Designing a minibinder against FapR

The target is the AraC/XylS-type helix-turn-helix domain of the Escherichia coli transcriptional activator FapR.

Target sequence: ERIVTLLFSDLTRKWKLSDIAEEMHISEISVRKRLEQECLNFNQLILDVRMNQAAKFIIRSDHQIGMIASLVGYTSVSYFIKTFKEYYGVTPKKFEIG

Starting binder: MKLSRELRLRLPLHLSIFEEVIEMAREAGGEYVEEAREAVREFEEEVEANSPGYREYFIDAIFKLLRLLRRAQ

The predicted pose of the binder on its target:
């Protein structure tokens, strides 16, 4: 719940479970437990958050795809494009133009 | 609503993308907003009926919304 909000606040940060626990003032065990109850793993959650924000940036069309990749935490544009296509089934460019 | 556990996070996230497009359509004059909302409703019904197909349903719906947005602009 609040974990997702925290991840959205800094998409480029290399979040660890200990970081999340510290920000939320709860134990790492509690963070891990909450993720397991939702059938989520931490890395999958980060992927979901990054892809969501990327799609919103693309829809608004104010940035080049390479800039969007950087804004959502990817250092390699080609890896971002591959990952986006695997996630949504279409490339970022196809998503943009429809 | 009988969503799978893997869709609990993703469905709200996908819906938030639709809301972004609908807001843009409203900013452009609002003519196609109701048609766009109907497309979102259809997406939700298709996912409830066949949740493993949600990616294809999402892409179909978002392209429909983007085409509506272009007509409003």
């Amino acid at each position: 719940e609040r974990i997702v909000t925290l991840l959205f606040s800094d998409l480029t940060r290399k979040w660890k479970l200990s970081d999340i626990a510290e920000e939320m003032h709860i134990s790492e065990i509690s963070v891990r437990k909450r993720l397991e109850q939702e059938c989520l793993n931490f890395n999958q959650l980060i992927l979901d958050v990054r892809m969501n924000q990327a799609a919103k940036f693309i829809i608004r069309s104010d940035h080049q795809i390479g800039m969007i990749a950087s804004l959502v935490g990817y250092t390699s544009v080609s890896y971002f494009i591959k990952t986006f296509k695997e996630y949504y089934g279409v490339t970022p460019k196809k998503f943009e133009i429809g | 609503m009988k969503l799978s556990r893997e869709l609990r996070l993703r469905l709200p996230l996908h819906l938030s993308i639709f809301e972004e497009v609908i807001e843009m359509a409203r900013e452009a004059g609002g003519e196609y907003v109701e048609e766009a909302r109907e497309a979102v409703r259809e997406f939700e019904e298709e996912v409830e009926a066949n949740s493993p197909g949600y990616r294809e349903y999402f892409i179909d719906a978002i392209f429909k919304l983007l085409r509506l947005l272009r007509r409003a602009q």

Every structure and outcome described here is a computational prediction, not a measurement.

1. What do E23D and L66V do to the starting binder? Its Glu23 grazes target Arg60, and its Leu66 brushes target Phe95 and Glu96. Result: The variant scores about level with the parent sequence, meaning the best design so far, so neither mutation is kept. Asp23 has no lasting contact, Val66 rests against target Gly98, and binder Arg70 moves its hydrogen bond from the backbone of target Ile97 to that of target Ile59. Both positions seem peripheral enough to accept shorter side chains.

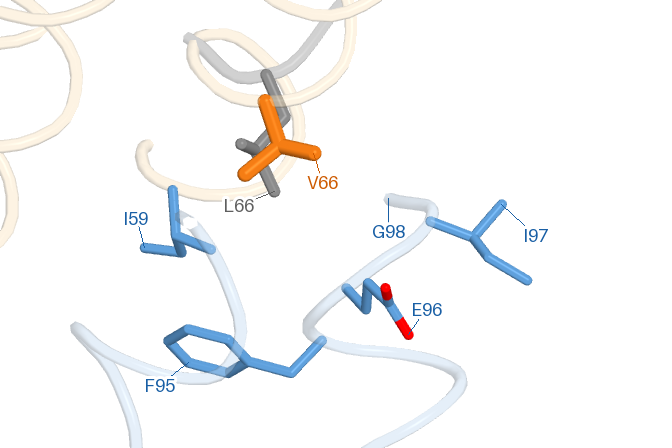
L66V near target Phe95, Glu96 and Gly98, with the old side chain gray, the new one orange and target residues blue. Only one of the repeated predictions is pictured each time, with dashes for its possible hydrogen bonds; the text goes by what most predictions agree on, which may be fewer bonds.

2. How does the binder respond to R8K, L13E and E27M? Arg8 has no regular partner, Leu13 lies against target Phe8, Asp48 and Asn52, and Glu27 forms a salt bridge with target Arg60. Result: It scores far below the parent sequence, with no reliable placement on the target. Glu13 would put a negative charge beside target Asp48, and Met27 cannot form a salt bridge, but their effects cannot be separated.

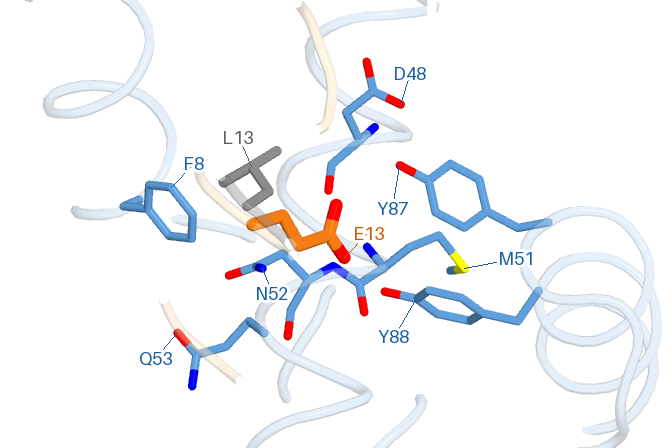
L13E laid onto the parent's pose, near target Phe8, Asp48 and Asn52.

3. What follows from R5N and I17N? In the first helix, Arg5 touches target Cys39, while Ile17 packs against target Ala55 and Lys56. Result: The variant falls far below the parent sequence, and its docking is uncertain. Asparagine is short, polar and a poor helix former, so it may weaken both the contacts and the helix carrying them.

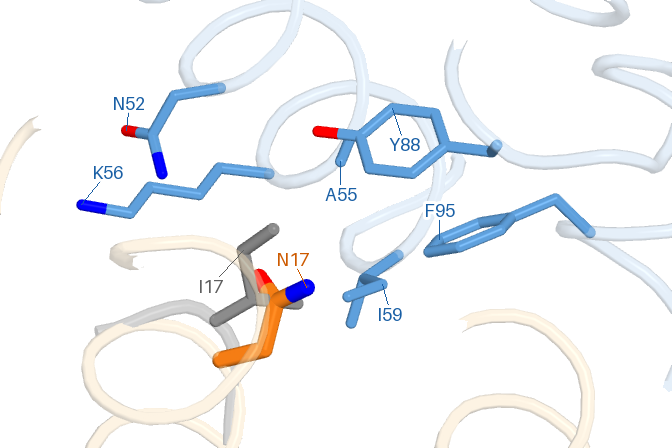
I17N laid onto the parent's pose, near target Ala55, Lys56 and Tyr88.

4. What happens with E20S, V21F and L66H? Glu20 pairs with target Arg60, Val21 sits against target Ile59, and Leu66 skims target Phe95 and Glu96. Result: The score is far below that of the parent sequence, and no convincing complex emerges. Serine gives up the salt bridge, and phenylalanine may be too bulky for the valine's space, although any of the three mutations could contribute.

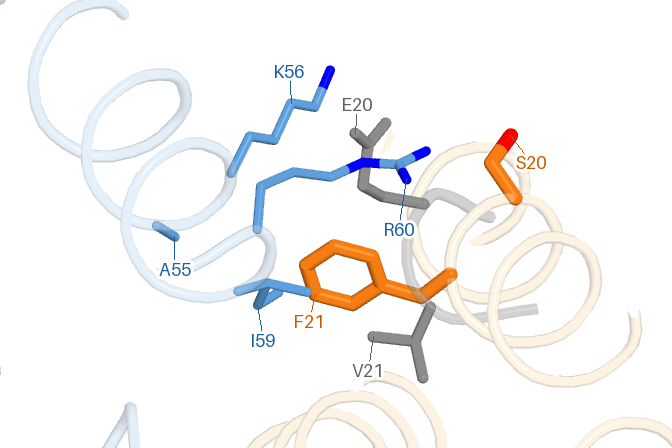
E20S and V21F laid onto the parent's pose, near target Lys56, Ile59 and Arg60.

5. Where do R8K, R10Y and I17T lead? Arg8 lacks a steady contact, Arg10 makes a salt bridge with target Asp48, and Ile17 meets target Ala55 and Lys56. Result: This variant scores far below the parent sequence and cannot be positioned with confidence. Losing the charge at position 10 and nonpolar surface at position 17 are both plausible causes.

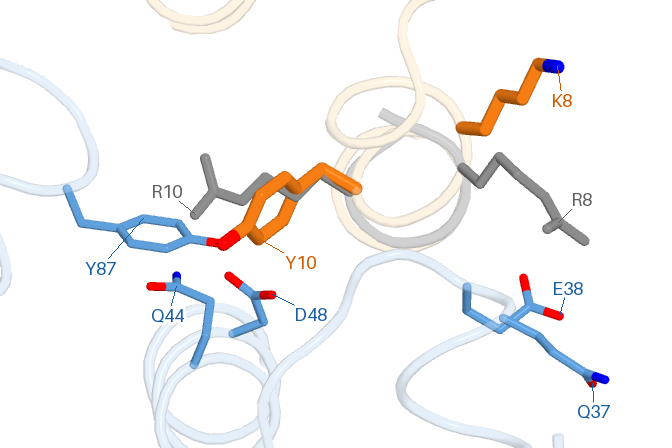
R10Y and R8K laid onto the parent's pose, near target Glu38, Asp48 and Tyr87.

6. What does L13F do alone? Leu13 packs against target Phe8, Asp48 and Asn52, with a backbone hydrogen bond to the last. Result: The variant scores about the same as the parent sequence and is set aside. Phe13 keeps those contacts and also reaches target Val4, Leu45 and Val49, but binder Leu9 loses target Leu45 and Asp48. The ring appears to take over its neighbor's packing, with little net benefit.

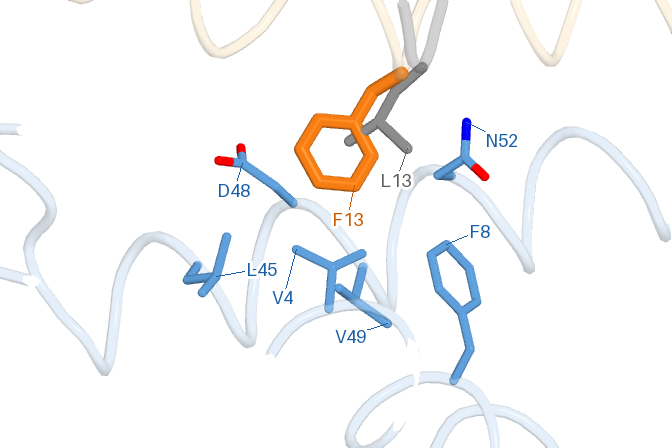
L13F among target Val4, Phe8, Leu45, Asp48, Val49 and Asn52.

7. What is the effect of A49R? Ala49, in the binder's second helix, makes no sustained contact with the target. Result: The score is essentially unchanged, and the parent sequence stays. Arg49 finds no partner either, probably because this position lies away from the interface.

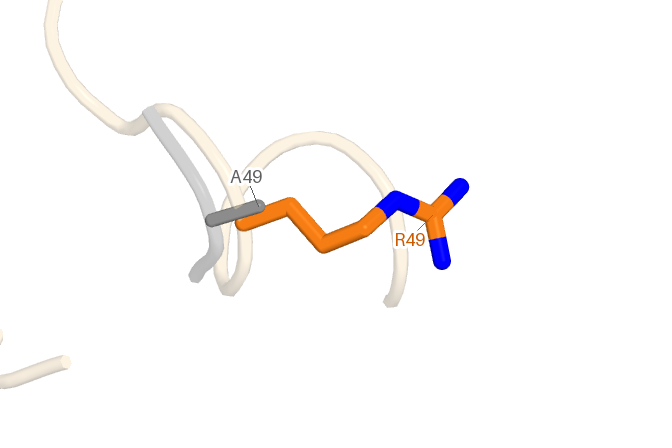
A49R, with no target residue close enough to be drawn.

8. And what of D60R? Asp60, in the binder's third helix, also has no steady contact with the target. Result: The variant scores above the parent sequence and replaces it. The new arginine does not engage the target, though binder His14 now packs against target Tyr87. The charge reversal may act indirectly through the binder's own structure, but the contacts do not establish why it helps.

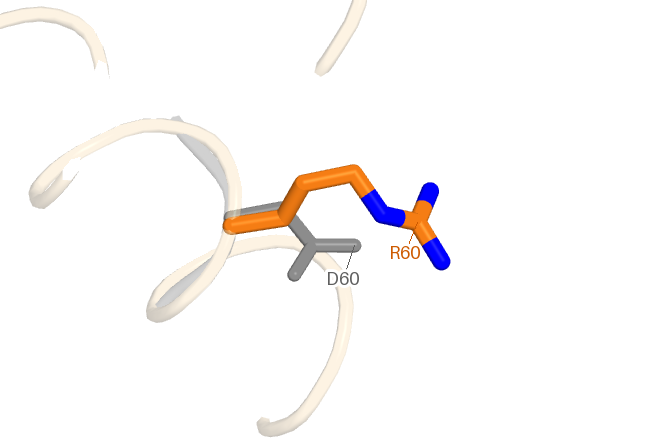
D60R, with no target residue near enough to show.

9. How do E23V, F58Y and I59V fare? Glu23 grazes target Arg60. Binder Phe58 and Ile59 both pack against target Tyr88 and Phe95, and the isoleucine also reaches Val90. Result: Together they score far below the parent sequence. Val23 still grazes target Arg60, but Tyr58 keeps only Tyr88, which Val59 merely brushes, and binder His14 loses target Tyr87. Thinner packing on the hydrophobic patch around target Phe95 is the likely cost, though no one mutation can be singled out.

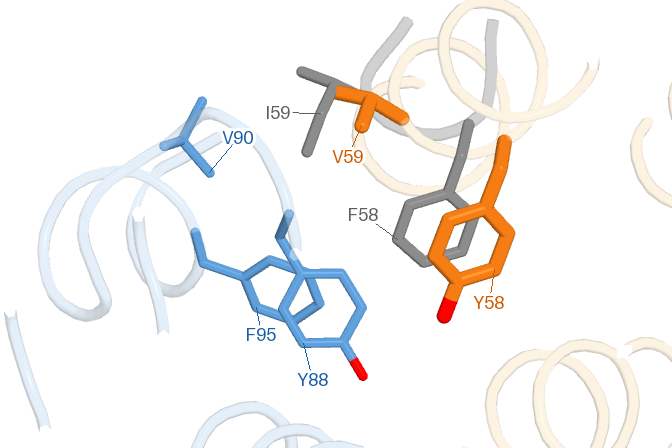
I59V and F58Y beside target Tyr88, Val90 and Phe95.

10. What does L13K change? Leu13 lies against target Phe8, Asn52 and the acidic Asp48. Result: The variant scores far below the parent sequence, with no dependable binding position. Lysine might in principle pair with target Asp48, yet it fares poorly, as the variant containing Glu13 does. Since phenylalanine is tolerated, the site seems to need a hydrophobic side chain.

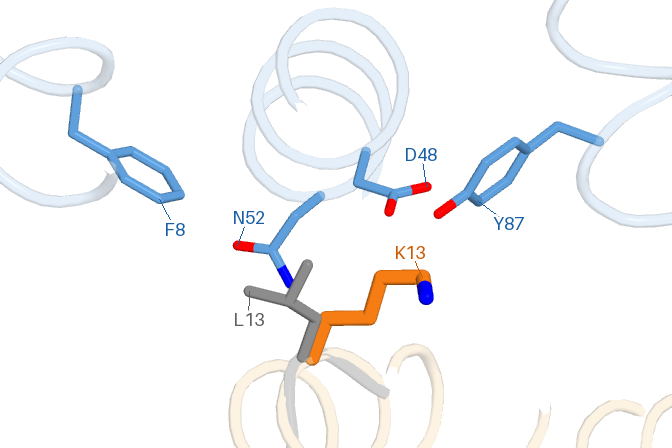
L13K near target Phe8, Asp48, Asn52 and Tyr87.

11. What comes of R8L, E20R and E27R? Arg8 lightly touches target Glu38, while Glu20 and Glu27 each form a salt bridge with target Arg60. Result: The score drops far below that of the parent sequence, and the arrangement of the complex is unresolved. Arginines in place of the glutamates would probably turn attraction to target Arg60 into repulsion. A contribution from R8L cannot be excluded.

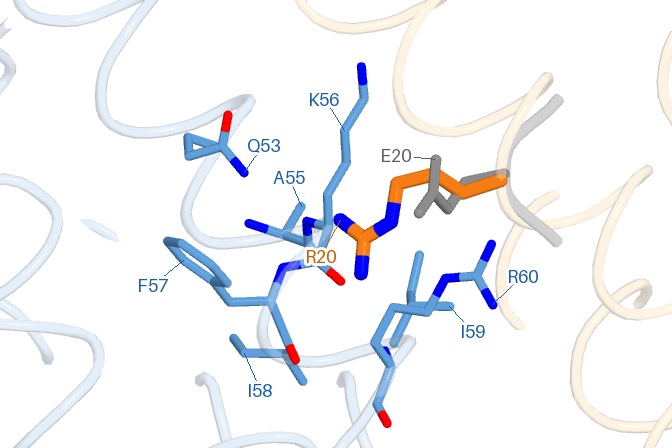
E20R laid onto the parent's pose, near target Lys56, Ile59 and Arg60.

12. How does I17Q fare alone? In the current parent sequence, Ile17 packs against target Ala55, Lys56 and Tyr88. Result: The variant scores far below its parent and has no trustworthy placement. Glutamine suits a helix well, so the likelier problem is a polar amide against a largely nonpolar surface. That reading also fits the variants containing Asn17 and Thr17.

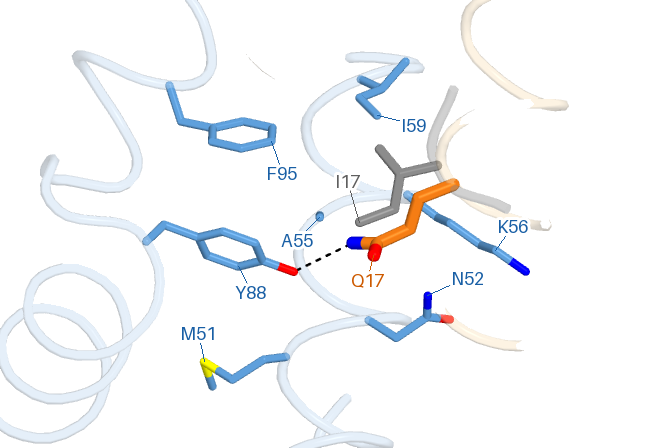
I17Q near target Ala55, Lys56 and Tyr88.

13. What do S16T and M24F do together? Ser16 hydrogen-bonds to target Asn52 and Lys56, and Met24 lies across target Ile59 and Arg60. Result: The pair scores far below the parent sequence. Thr16 preserves both hydrogen bonds, whereas Phe24 touches target Arg60 but loses Ile59. A rigid ring may fit less well than flexible methionine, although threonine's weaker helix preference could also matter.

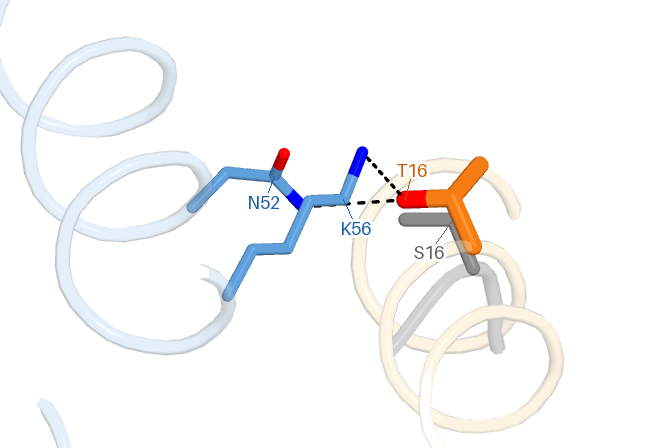
S16T beside target Asn52 and Lys56.

14. What happens with S16D, A25M and I62Y? Ser16 bonds to target Asn52 and Lys56, Ala25 has no regular contact, and Ile62 packs against target Phe95. Result: The variant scores above the parent sequence, and all three mutations are carried forward. Asp16 keeps the bond to target Asn52 and forms a salt bridge with Lys56. Tyr62 packs against target Ile59 and Phe95 and hydrogen-bonds to the latter's backbone, while Met25 stays off the interface. These gains plausibly outweigh packing lost at binder Ile17, Phe63 and Leu66, but the credit cannot be divided.

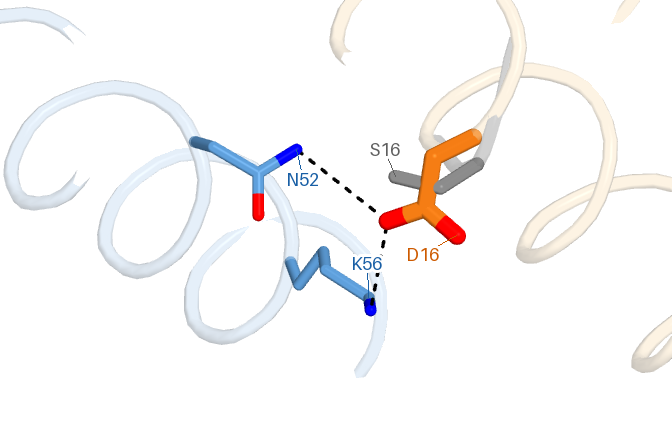
S16D beside target Asn52 and Lys56.

15. What is the effect of L66P? Leu66, in the third helix, only skims the end of the target, from Phe95 to Gly98. Result: The variant scores far below the parent sequence, with no well-defined docking. Valine is tolerated here, so losing the leucine's contacts is an unlikely explanation. Proline lacks a backbone amide hydrogen and probably distorts the helix that carries Phe58, Tyr62 and Phe63.

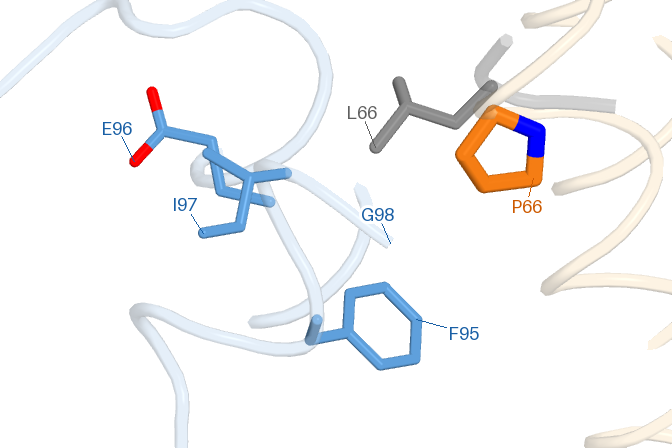
L66P near target Phe95, Glu96, Ile97 and Gly98.

16. What does E6Q do? Glu6 makes only glancing contact with target Gln44. Result: The variant scores on a par with the parent sequence and is not retained. Gln6 has no steady partner, and binder His14, Arg55 and Arg70 lose contacts with target Tyr88, Tyr87 and Ile97, respectively. Neither those contacts nor the charge at position 6 appears decisive.

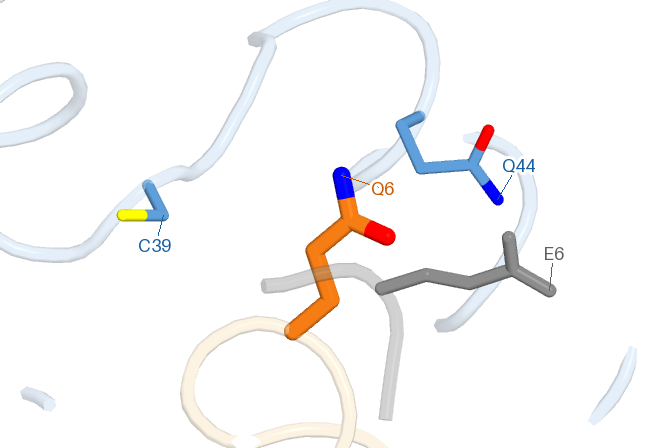
E6Q near target Cys39 and Gln44.

17. How do E6Q, L13F and E38R combine? Glu6 grazes target Gln44, Leu13 now rests on target Asp48 and Asn52, and binder Glu38 is off the interface. Result: The score roughly matches that of the parent sequence, which stands. Gln6 still grazes its partner, and Arg38 finds none. Phe13 adds target Phe8, Leu45 and Val49, but binder Leu9 again loses target Leu45, suggesting the same trade between neighbors.

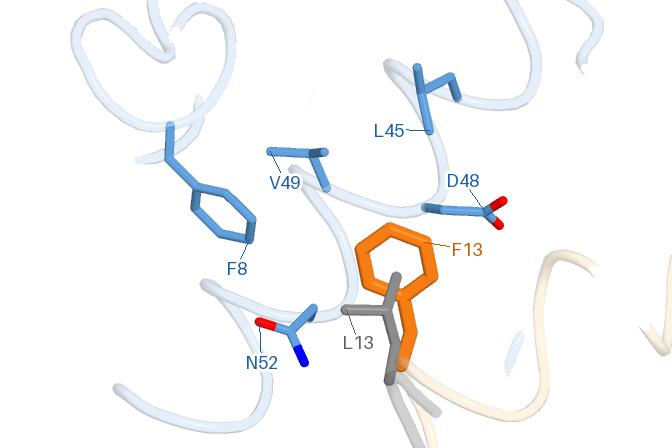
L13F among target Phe8, Leu45, Asp48, Val49 and Asn52.

18. What about E6Q and L13F with L65A? Glu6 brushes target Gln44, Leu13 meets target Asp48 and Asn52, and Leu65 has no lasting target contact. Result: This variant also scores about level with the parent sequence and is dropped. Gln6 and Ala65 change little at the interface. Phe13 adds target Val4, Phe8, Leu45 and Val49, this time without displacing binder Leu9, so broader contact evidently need not improve the prediction.

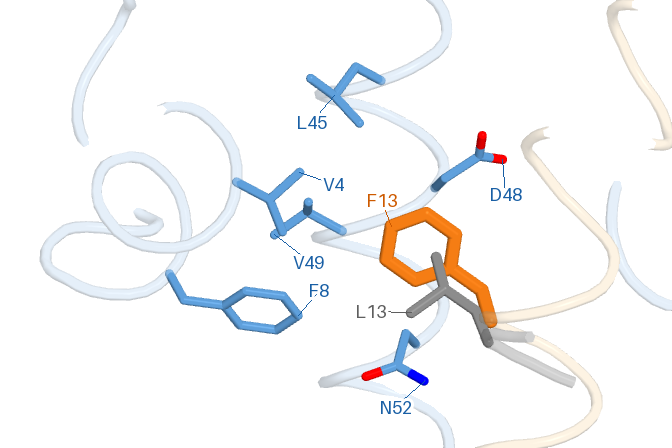
L13F surrounded by target Val4, Phe8, Leu45, Asp48, Val49 and Asn52.

19. What do M1S and L9I bring? Met1, at the binder's N-terminus, has no steady contact, while Leu9 packs against target Leu40, Leu45 and Asp48. Result: The variant scores above the parent sequence, and both mutations are kept. Ser1 remains free, Ile9 touches the same residues as the leucine, and binder Arg55 loses its hydrogen bond to the backbone of target Tyr87. Isoleucine may fit more snugly, or serine may favor the start of the helix, but the contacts leave the gain unexplained.

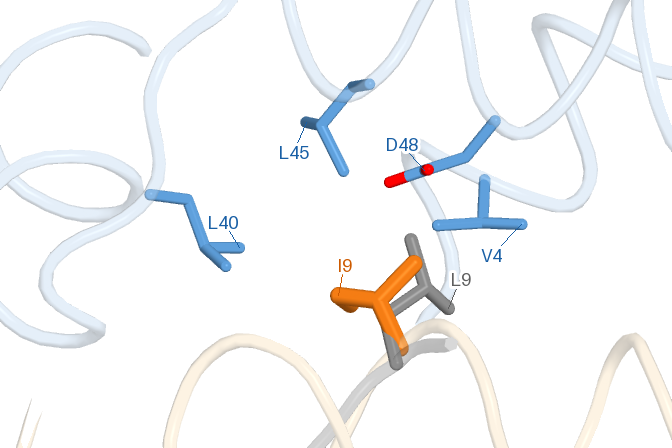
L9I near target Val4, Leu40, Leu45 and Asp48.

The best design overall carries M1S, L9I, S16D, A25M, D60R and I62Y. It scores far above the starting binder, and its interface is predicted with confidence.

Final sequence: SKLSRELRIRLPLHLDIFEEVIEMMREAGGEYVEEAREAVREFEEEVEANSPGYREYFIRAYFKLLRLLRRAQ

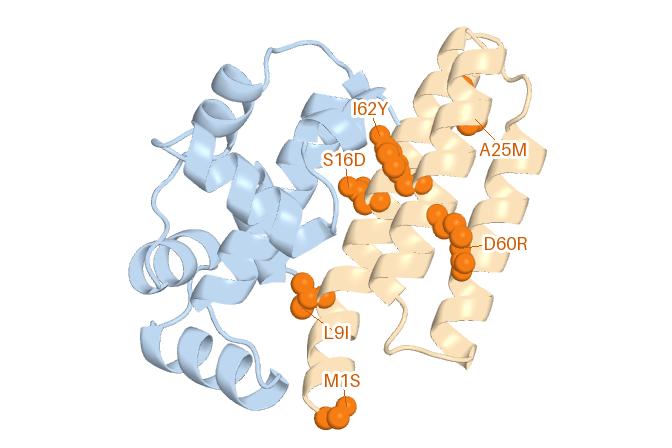
The final complex, with the target pale blue, the binder pale orange and side chains that differ from the start shown as orange spheres.

The predictions favor a binder whose first helix lays hydrophobic side chains along the target: isoleucine or leucine at position 9 against target Leu40 and Leu45, leucine or phenylalanine at 13 by target Phe8, and isoleucine at 17 against target Ala55 and Tyr88. Val21 and Met24 continue this stripe over target Ile59. Single mutations support the hydrophobic requirement most directly at positions 13 and 17.

Beside the stripe, the favored designs complement the target's charges. Binder Arg10 pairs with target Asp48, Asp16 with target Lys56, and Glu20 and Glu27 with target Arg60. On the third helix, binder Phe58, Ile59, Tyr62 and Phe63 cover the patch around target Tyr88, Val90 and Phe95, while Tyr62 and Arg70 hydrogen-bond to the target's backbone. Evidence for these charges and this patch comes from combined mutations, so individual roles are less certain. The arginine at binder position 60 is also favored, despite making no steady target contact.

The predictions argue against charge at position 13, polar side chains at 17 and proline within the third helix. More tentatively, they disfavor removing or reversing the paired charges, placing phenylalanine at 21 or 24, and thinning the packing against target Phe95.